# Engineering a nanobody against the regulator protein of competence-specific genes

The target, the regulator protein of competence-specific genes: MDNAAIEEMFETLGPITIRRMFGGKGIYCDGVILAVEVNGEILLKGDAETAPALEEAGARQWAYDGKGKPVKMPYWSIPDSAYDDPDEMARWVKLAYTAALRAKK

The starting nanobody, numbered sequentially along its chain: QVQLVESGGGMVQPGGSLRLSCAASGFTFDDYYESWVRRAPGKGPEWVSTIFEDLGFTSYAESVEGRFTISRDNAKNTLYLQMNSLKPEDTALYYCAKHVVKDWKVSEYYWGQGTQVTVSS

Predicted complex (target, then binder):
Amino acid sequence: MDNAAIEEMFETLGPITIRRMFGGKGIYCDGVILAVEVNGEILLKGDAETAPALEEAGARQWAYDGKGKPVKMPYWSIPDSAYDDPDEMARWVKLAYTAALRAKK
Amino acid sequence: QVQLVESGGGMVQPGGSLRLSCAASGFTFDDYYESWVRRAPGKGPEWVSTIFEDLGFTSYAESVEGRFTISRDNAKNTLYLQMNSLKPEDTALYYCAKHVVKDWKVSEYYWGQGTQVTVSS
Repeated sequence: MDNAAIEEMFETLGPITIRRMFGGKGIYCDGVILAVEVNGEILLKGDAETAPALEEAGARQWAYDGKGKPVKMPYWSIPDSAYDDPDEMARWVKLAYTAALRAKK
Repeated sequence: QVQLVESGGGMVQPGGSLRLSCAASGFTFDDYYESWVRRAPGKGPEWVSTIFEDLGFTSYAESVEGRFTISRDNAKNTLYLQMNSLKPEDTALYYCAKHVVKDWKVSEYYWGQGTQVTVSS
């Protein structure tokens, strides 16, 4: 996904920063990472507070296979319905930012 | 030449604490994650903890959750493992590892020589 499309997707948070990492992208607001791009797909940061709603809406938690045994990462796919609903997308993006702030500590 | 050197091991009573360090030299990769792995006598390697600093992610084996804390000092390029409430079952040789990632796949990895932790009365 190109940077302009990412900036539009996250527009409601205000200014974001996109940085290359691991061959994909990291998406930051106010210096905290809240999303990543992996193989062309945007994954949103989540935690125990946001994961139930994400999974109920059909999101999948990222299982990273770094050495042959998957590790559950604190990032979820975006529910498919959000891609056709800008207000829903904005809600998921805001929840990702709140999860990122909680993880910052 | 990449070298990883663990330190901070030793003998300690049950309930005690130790802090392990892993110092790196010659390591210049930007995209990597780090872990601690331990090997108890007569057993295979056991994963202890992982830190993906750039993703804001840490993870722990269930057996150490709540007792051990993985962290980094980026200015010193040093990885730490704070071990509290140590048990005899934590007795092992502890290794640090750095896993270089390219296109979300491990392309290279480096290990230290290990530091011995012995927990006994």

Every structure and binding effect described here is computed, not measured.

## The CDR3 loop and its neighbors

In step 1, Asp103Asn + Val106Pro, predicted binding holds about steady. Binder residue 103 keeps its backbone-to-backbone hydrogen bond with target Phe22, and proline rests against target Gly66 as valine does. Elsewhere, binder Leu55 gains packing against target Tyr75, while binder Trp104 loses its backbone hydrogen bond to target Tyr64. The starting design remains the incumbent, the best so far and the basis for the next swap.

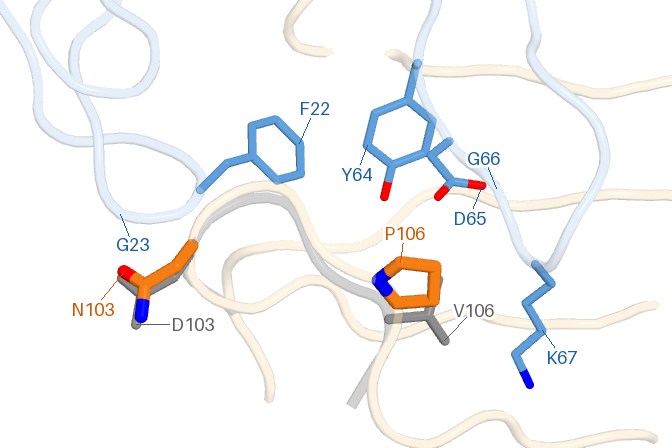
Asp103Asn + Val106Pro, with old side chains in gray, new ones in orange, and target residues including Phe22, Tyr64 and Gly66 in blue. In every panel, a dashed line is a polar contact in that particular model; the text counts only contacts that most of the models share.

Step 2 makes Gly56Ala + Trp104Tyr, and modeling suggests that the binder loses affinity. Alanine preserves the backbone hydrogen bond to target Lys45. Tyrosine still meets target Phe22, Val38 and Trp62, but loses both the packing and the hydrogen bond to target Tyr64. The smaller ring is the likelier cause, though neither swap is tested alone. Both are dropped.

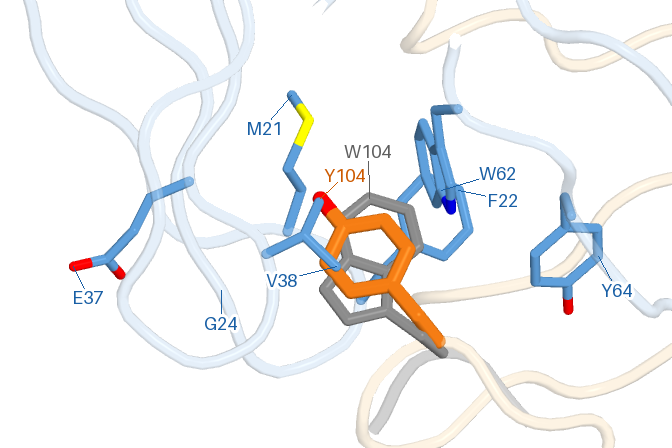
Trp104Tyr among target Phe22, Val38, Trp62 and Tyr64.

Step 3 changes the binder by Val101Tyr + Trp104His, and a large predicted impairment follows. In the incumbent, Val101 touches target Phe22, while Trp104 spans target Phe22, Val38, Trp62 and Tyr64. The variant cannot be placed reliably, so its contacts are unknown. Crowding by tyrosine and poorer coverage by the smaller, more polar histidine are both plausible. Neither is kept.

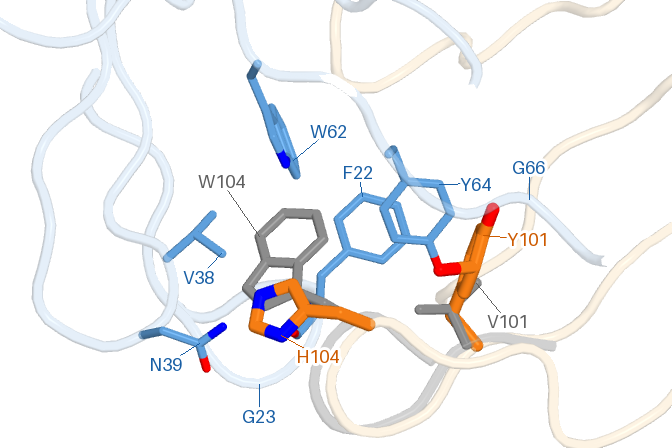
Val101Tyr + Trp104His, shown with target Phe22, Val38, Trp62 and Tyr64.

Evaluating Asp31Val in step 4 suggests far poorer binding. The binder's Asp31, in CDR1, lies against target Met21 and Phe22 and hydrogen-bonds to the latter's backbone. Valine's side chain cannot form that bond, which may be why no dependable complex emerges. Aspartate stays.

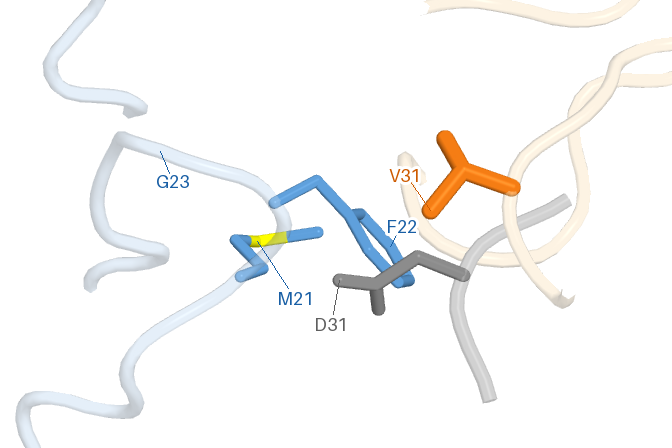
Asp31Val, shown with target Met21, Phe22 and Gly23.

Step 5 enters Asp103Asn alone, with essentially no predicted change from the incumbent. The hydrogen bond to target Phe22 persists. Because it joins two backbones, it probably has little need of the side chain's charge. A tie does not displace the incumbent.

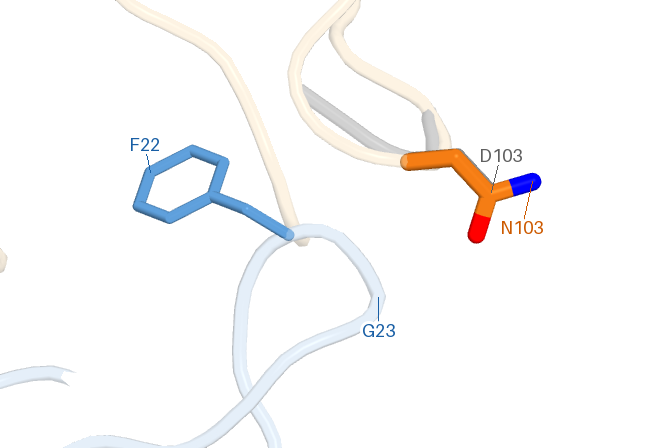
Asp103Asn beside target Phe22 and Gly23.

## The CDR2 surface

For step 6, Phe52Leu + Lys102Tyr, the takeaway is that predicted binding deteriorates. Binder Phe52 nestles among target Phe22, Tyr64 and Met73, whereas leucine only grazes the methionine. Binder Asp54 also loses touch with target Phe22, which binder residue 102 merely brushes before and after. Losing the ring at 52 seems the main cost, although a paired swap cannot establish this. The incumbent stands.

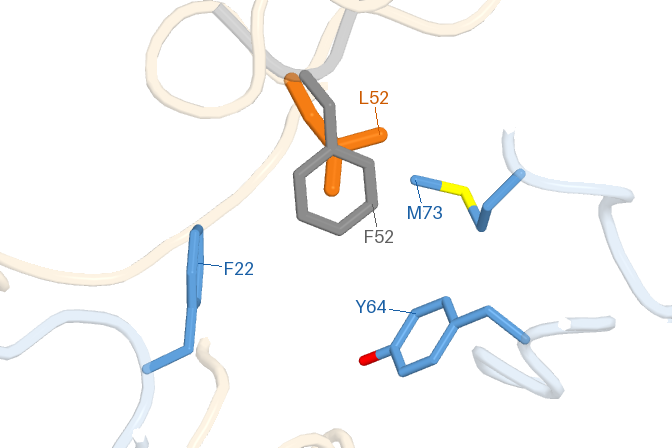
Phe52Leu facing target Phe22, Tyr64 and Met73.

With Phe52Asp in step 7, modeling suggests a severe loss of affinity. No trustworthy arrangement is found for the variant. The swap puts a short, charged group where a ring meets target Phe22, Tyr64 and Met73, and such surroundings probably offer little compensation for stripping water from a carboxylate. It is discarded.

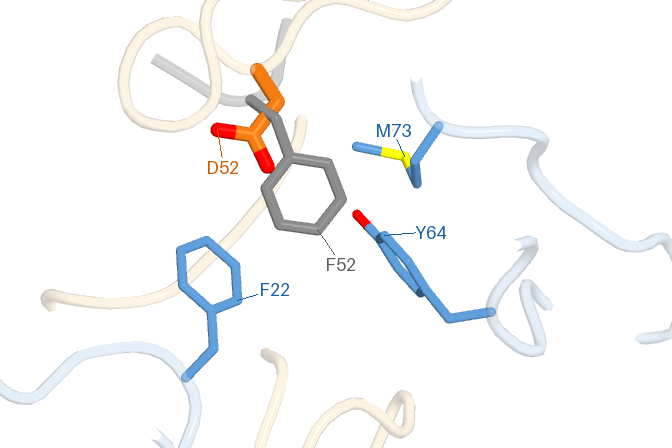
Phe52Asp, shown with target Phe22, Tyr64 and Met73.

Step 8 changes the binder by Phe52Trp + Gly56Asp, and a predicted enhancement follows. Tryptophan offers a broader ring to the same target residues, Phe22, Tyr64 and Met73. Aspartate keeps glycine's backbone hydrogen bond to target Lys45, adds packing against target Ile33 and Lys104, and forms a salt bridge with the positively charged Lys104. Either swap could contribute, and both enter the new incumbent.

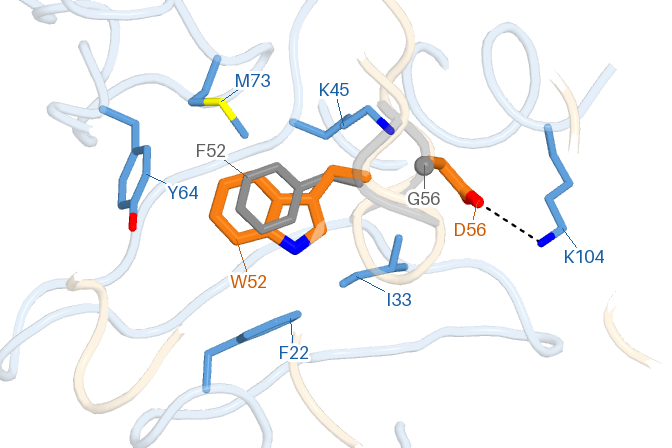
Phe52Trp + Gly56Asp among target Phe22, Ile33, Lys45, Tyr64, Met73 and Lys104.

Assessing Leu55Ile in step 9 suggests roughly unchanged binding. Isoleucine, which branches closer to the backbone, trades contact with target Phe22 for target Met73. It keeps its packing and backbone hydrogen bond with target Tyr75 but loses the bond to target Lys45, and binder Asp56 leaves target Ile33. The new contact may offset these losses. Leucine stays.

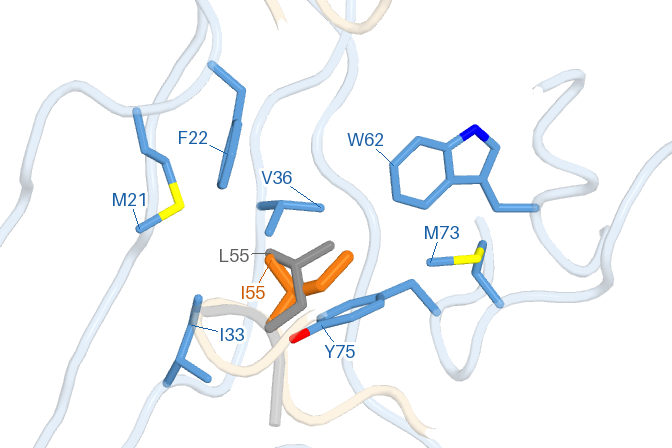
Leu55Ile near target Phe22, Ile33, Met73 and Tyr75.

## Around target Met21 and Phe22

Step 10 enters Asp31Pro, a large predicted regression from the incumbent. Proline still touches target Phe22, but gives up the hydrogen bond to its backbone and the contact with target Met21. Its ring has no polar group to stand in for the carboxylate and may also constrain CDR1. The swap is dropped.

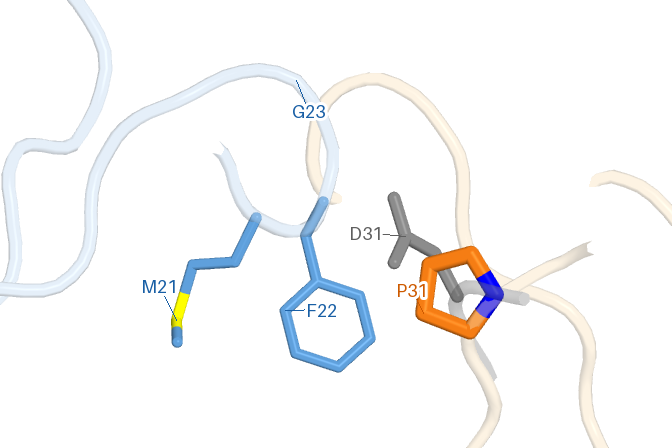
Asp31Pro beside target Met21, Phe22 and Gly23.

For step 11, Asp31Leu + Val106Arg, predicted binding deteriorates sharply. The variant's position on the target is uncertain. Leucine's side chain cannot reproduce aspartate's hydrogen bond to target Phe22, while arginine replaces a valine that here only skims target Tyr64 and Gly66. The earlier single swaps point toward position 31, but arginine may add a cost. Neither is retained.

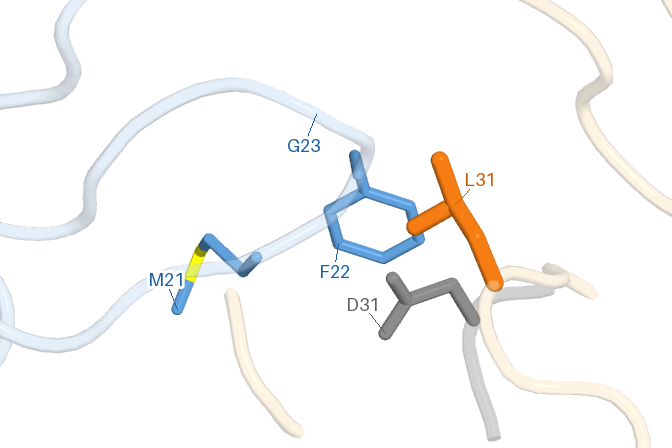
Asp31Leu, with the variant laid onto the earlier design's pose beside target Met21, Phe22 and Gly23.

Upon Asp54Gln in step 12, modeling suggests that the binder gains affinity. This CDR2 residue leans on target Phe22 before and after, so the contacts do not explain the gain. A neutral amide may simply be easier to accommodate beside an aromatic ring than a negative charge. Gln54 joins the incumbent.

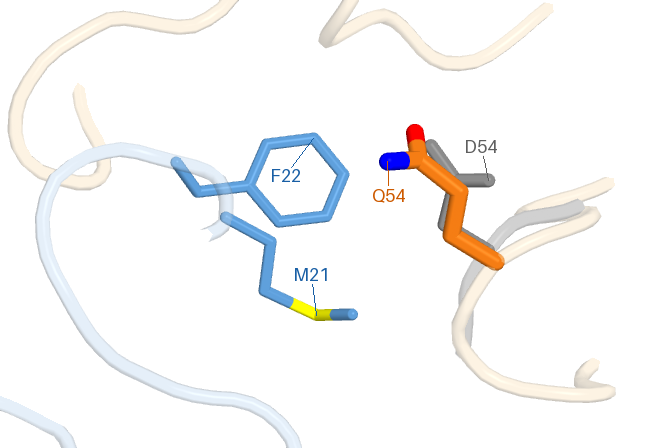
Asp54Gln near target Met21 and Phe22.

Step 13 alters the binder by Asp31Arg, and the predicted result is severe impairment. Arginine still lies against target Met21 and Phe22, but hydrogen-bonds to the target backbone at Arg20 instead of Phe22. Binder Tyr33 gains contact with target Tyr64, while binder Leu55 loses target Phe22. A bond to a nearby site is apparently no substitute for the original, and aspartate stays.

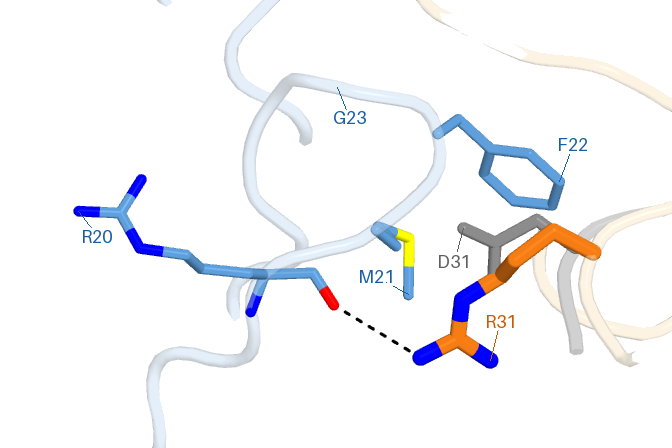
Asp31Arg alongside target Arg20, Met21 and Phe22.

Evaluating Asp103Asn on the updated incumbent in step 14 again suggests about the same binding. The main-chain hydrogen bond with target Phe22 survives, as in step 5, supporting the view that this charge is dispensable. The swap is not adopted.

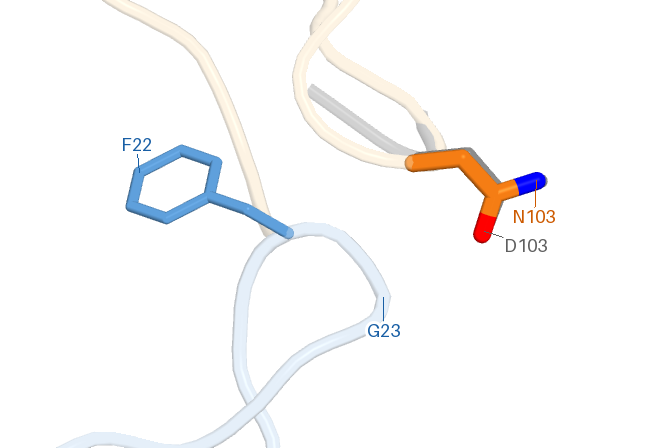
Asp103Asn next to target Phe22 and Gly23.

## Along the target loop from Tyr64 to Pro74

Step 15 enters Trp52Phe, a predicted regression from the incumbent. Both rings reach target Phe22, Tyr64 and Met73, so the difference may lie in how fully each fills the space. This reversal isolates a benefit of tryptophan that step 8 could not, while leaving the contribution of binder Asp56 unresolved. Trp52 remains.

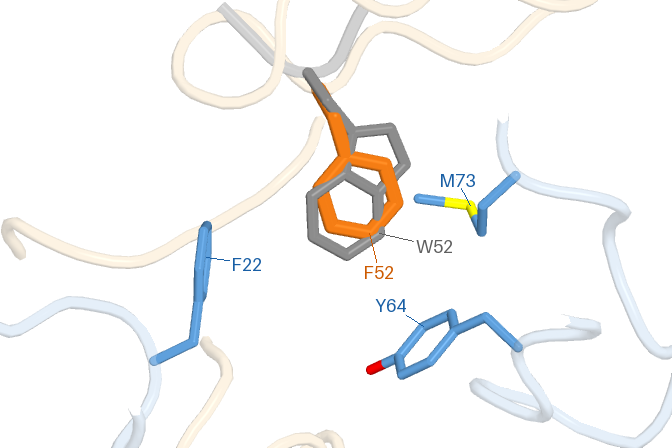
Trp52Phe among target Phe22, Tyr64 and Met73.

For step 16, Val106Pro, the takeaway is that predicted binding improves. Either residue rests on target Gly66, and binder Trp104 loses its backbone hydrogen bond to target Tyr64, so the contacts offer no explanation. Proline may stiffen CDR3 in a useful shape. Since it brings no gain alongside Asp103Asn in step 1, any such benefit seems to depend on the surrounding sequence. Pro106 is carried forward.

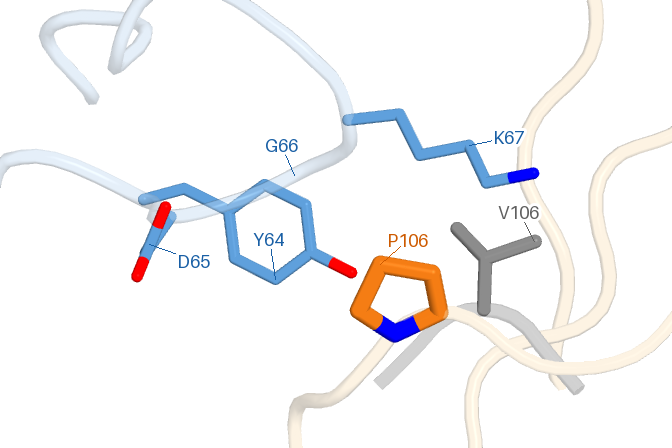
Val106Pro beside target Tyr64, Asp65, Gly66 and Lys67.

With Phe57Leu in step 17, modeling suggests that the binder retains its affinity. Leucine covers target Met73 and Pro74 as phenylalanine does, so this CDR2 position may not need a ring. Binder Tyr33 and Asp56 gain packing against target Tyr64 and Lys104, respectively, and binder Gln54 gains a backbone hydrogen bond to target Tyr28. In exchange, binder Leu55 lets go of target Tyr75, and Asp56 loses its bond to target Lys45. The incumbent keeps Phe57.

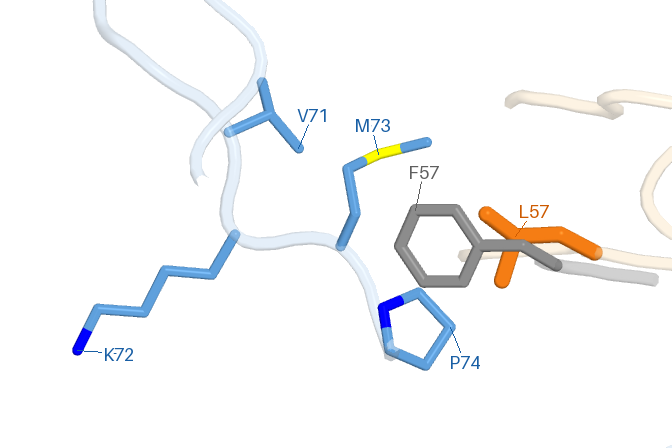
Phe57Leu near target Val71, Met73 and Pro74.

## The CDR3 flank and CDR1

Step 18 changes the binder by Tyr109Thr, with no net effect predicted. Neither side chain makes lasting contact with the target, which probably explains why shrinking this CDR3 residue matters so little. Tyrosine stays.

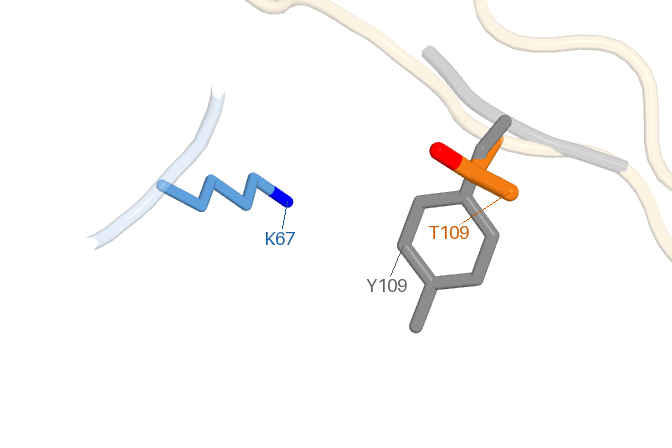
Tyr109Thr, shown with target Lys67.

Assessing Asp31Tyr + Asp103His in step 19 suggests much poorer binding. Like arginine, tyrosine keeps contact with target Met21 and Phe22 but moves the hydrogen bond to the backbone of target Arg20. Histidine preserves the main-chain bond to target Phe22, and binder Tyr33 gains contact with target Tyr64. Position 31 is the likelier cause, though histidine is not tested alone. Both swaps are dropped.

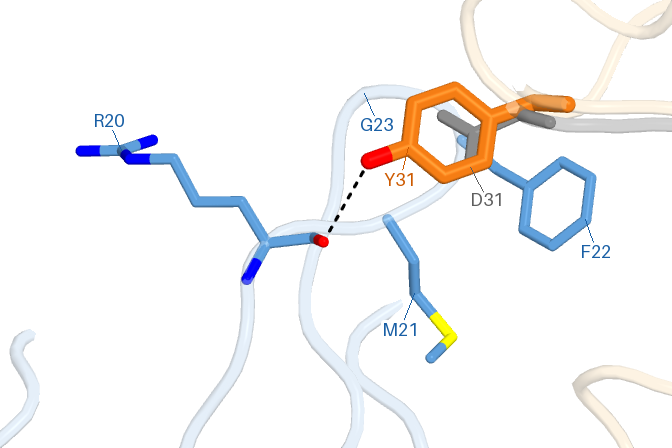
Asp31Tyr alongside target Arg20, Met21 and Phe22.

## The interface as a whole

The best design carries Phe52Trp + Asp54Gln + Gly56Asp + Val106Pro and is predicted to bind far better than the starting nanobody, with a confidently modeled interface.

Its sequence: QVQLVESGGGMVQPGGSLRLSCAASGFTFDDYYESWVRRAPGKGPEWVSTIWEQLDFTSYAESVEGRFTISRDNAKNTLYLQMNSLKPEDTALYYCAKHVVKDWKPSEYYWGQGTQVTVSS

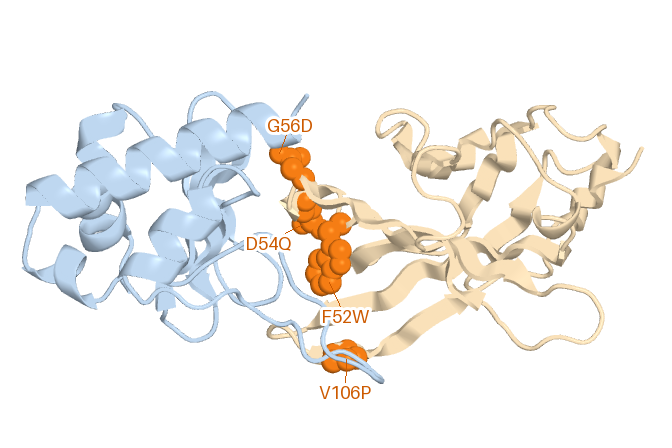
The whole final complex, with the target in pale blue, the binder in pale orange, and side chains that differ from the start as orange spheres.

The predictions favor a binder that surrounds target Phe22 with all three CDR loops. At binder position 31 they favor aspartate, apparently for its hydrogen bond to the target backbone: every variant that replaces it fares far worse. At 52 and 104 they favor tryptophan against the target's aromatic and nonpolar side chains, although the evidence for 104 comes only from paired swaps.

Around this core, the preferred binder has neutral glutamine at 54, nonpolar side chains at 55 and 57, and proline at 106 in the context of the revised CDR2. Aspartate at 56 complements target Lys104, but its separate value is untested. Binder position 103, which bonds through its backbone, tolerates asparagine, and 109 tolerates threonine. The changes to avoid, on these predictions, are replacing Asp31, shrinking the rings at 52 or 104, and putting a negative charge at 52.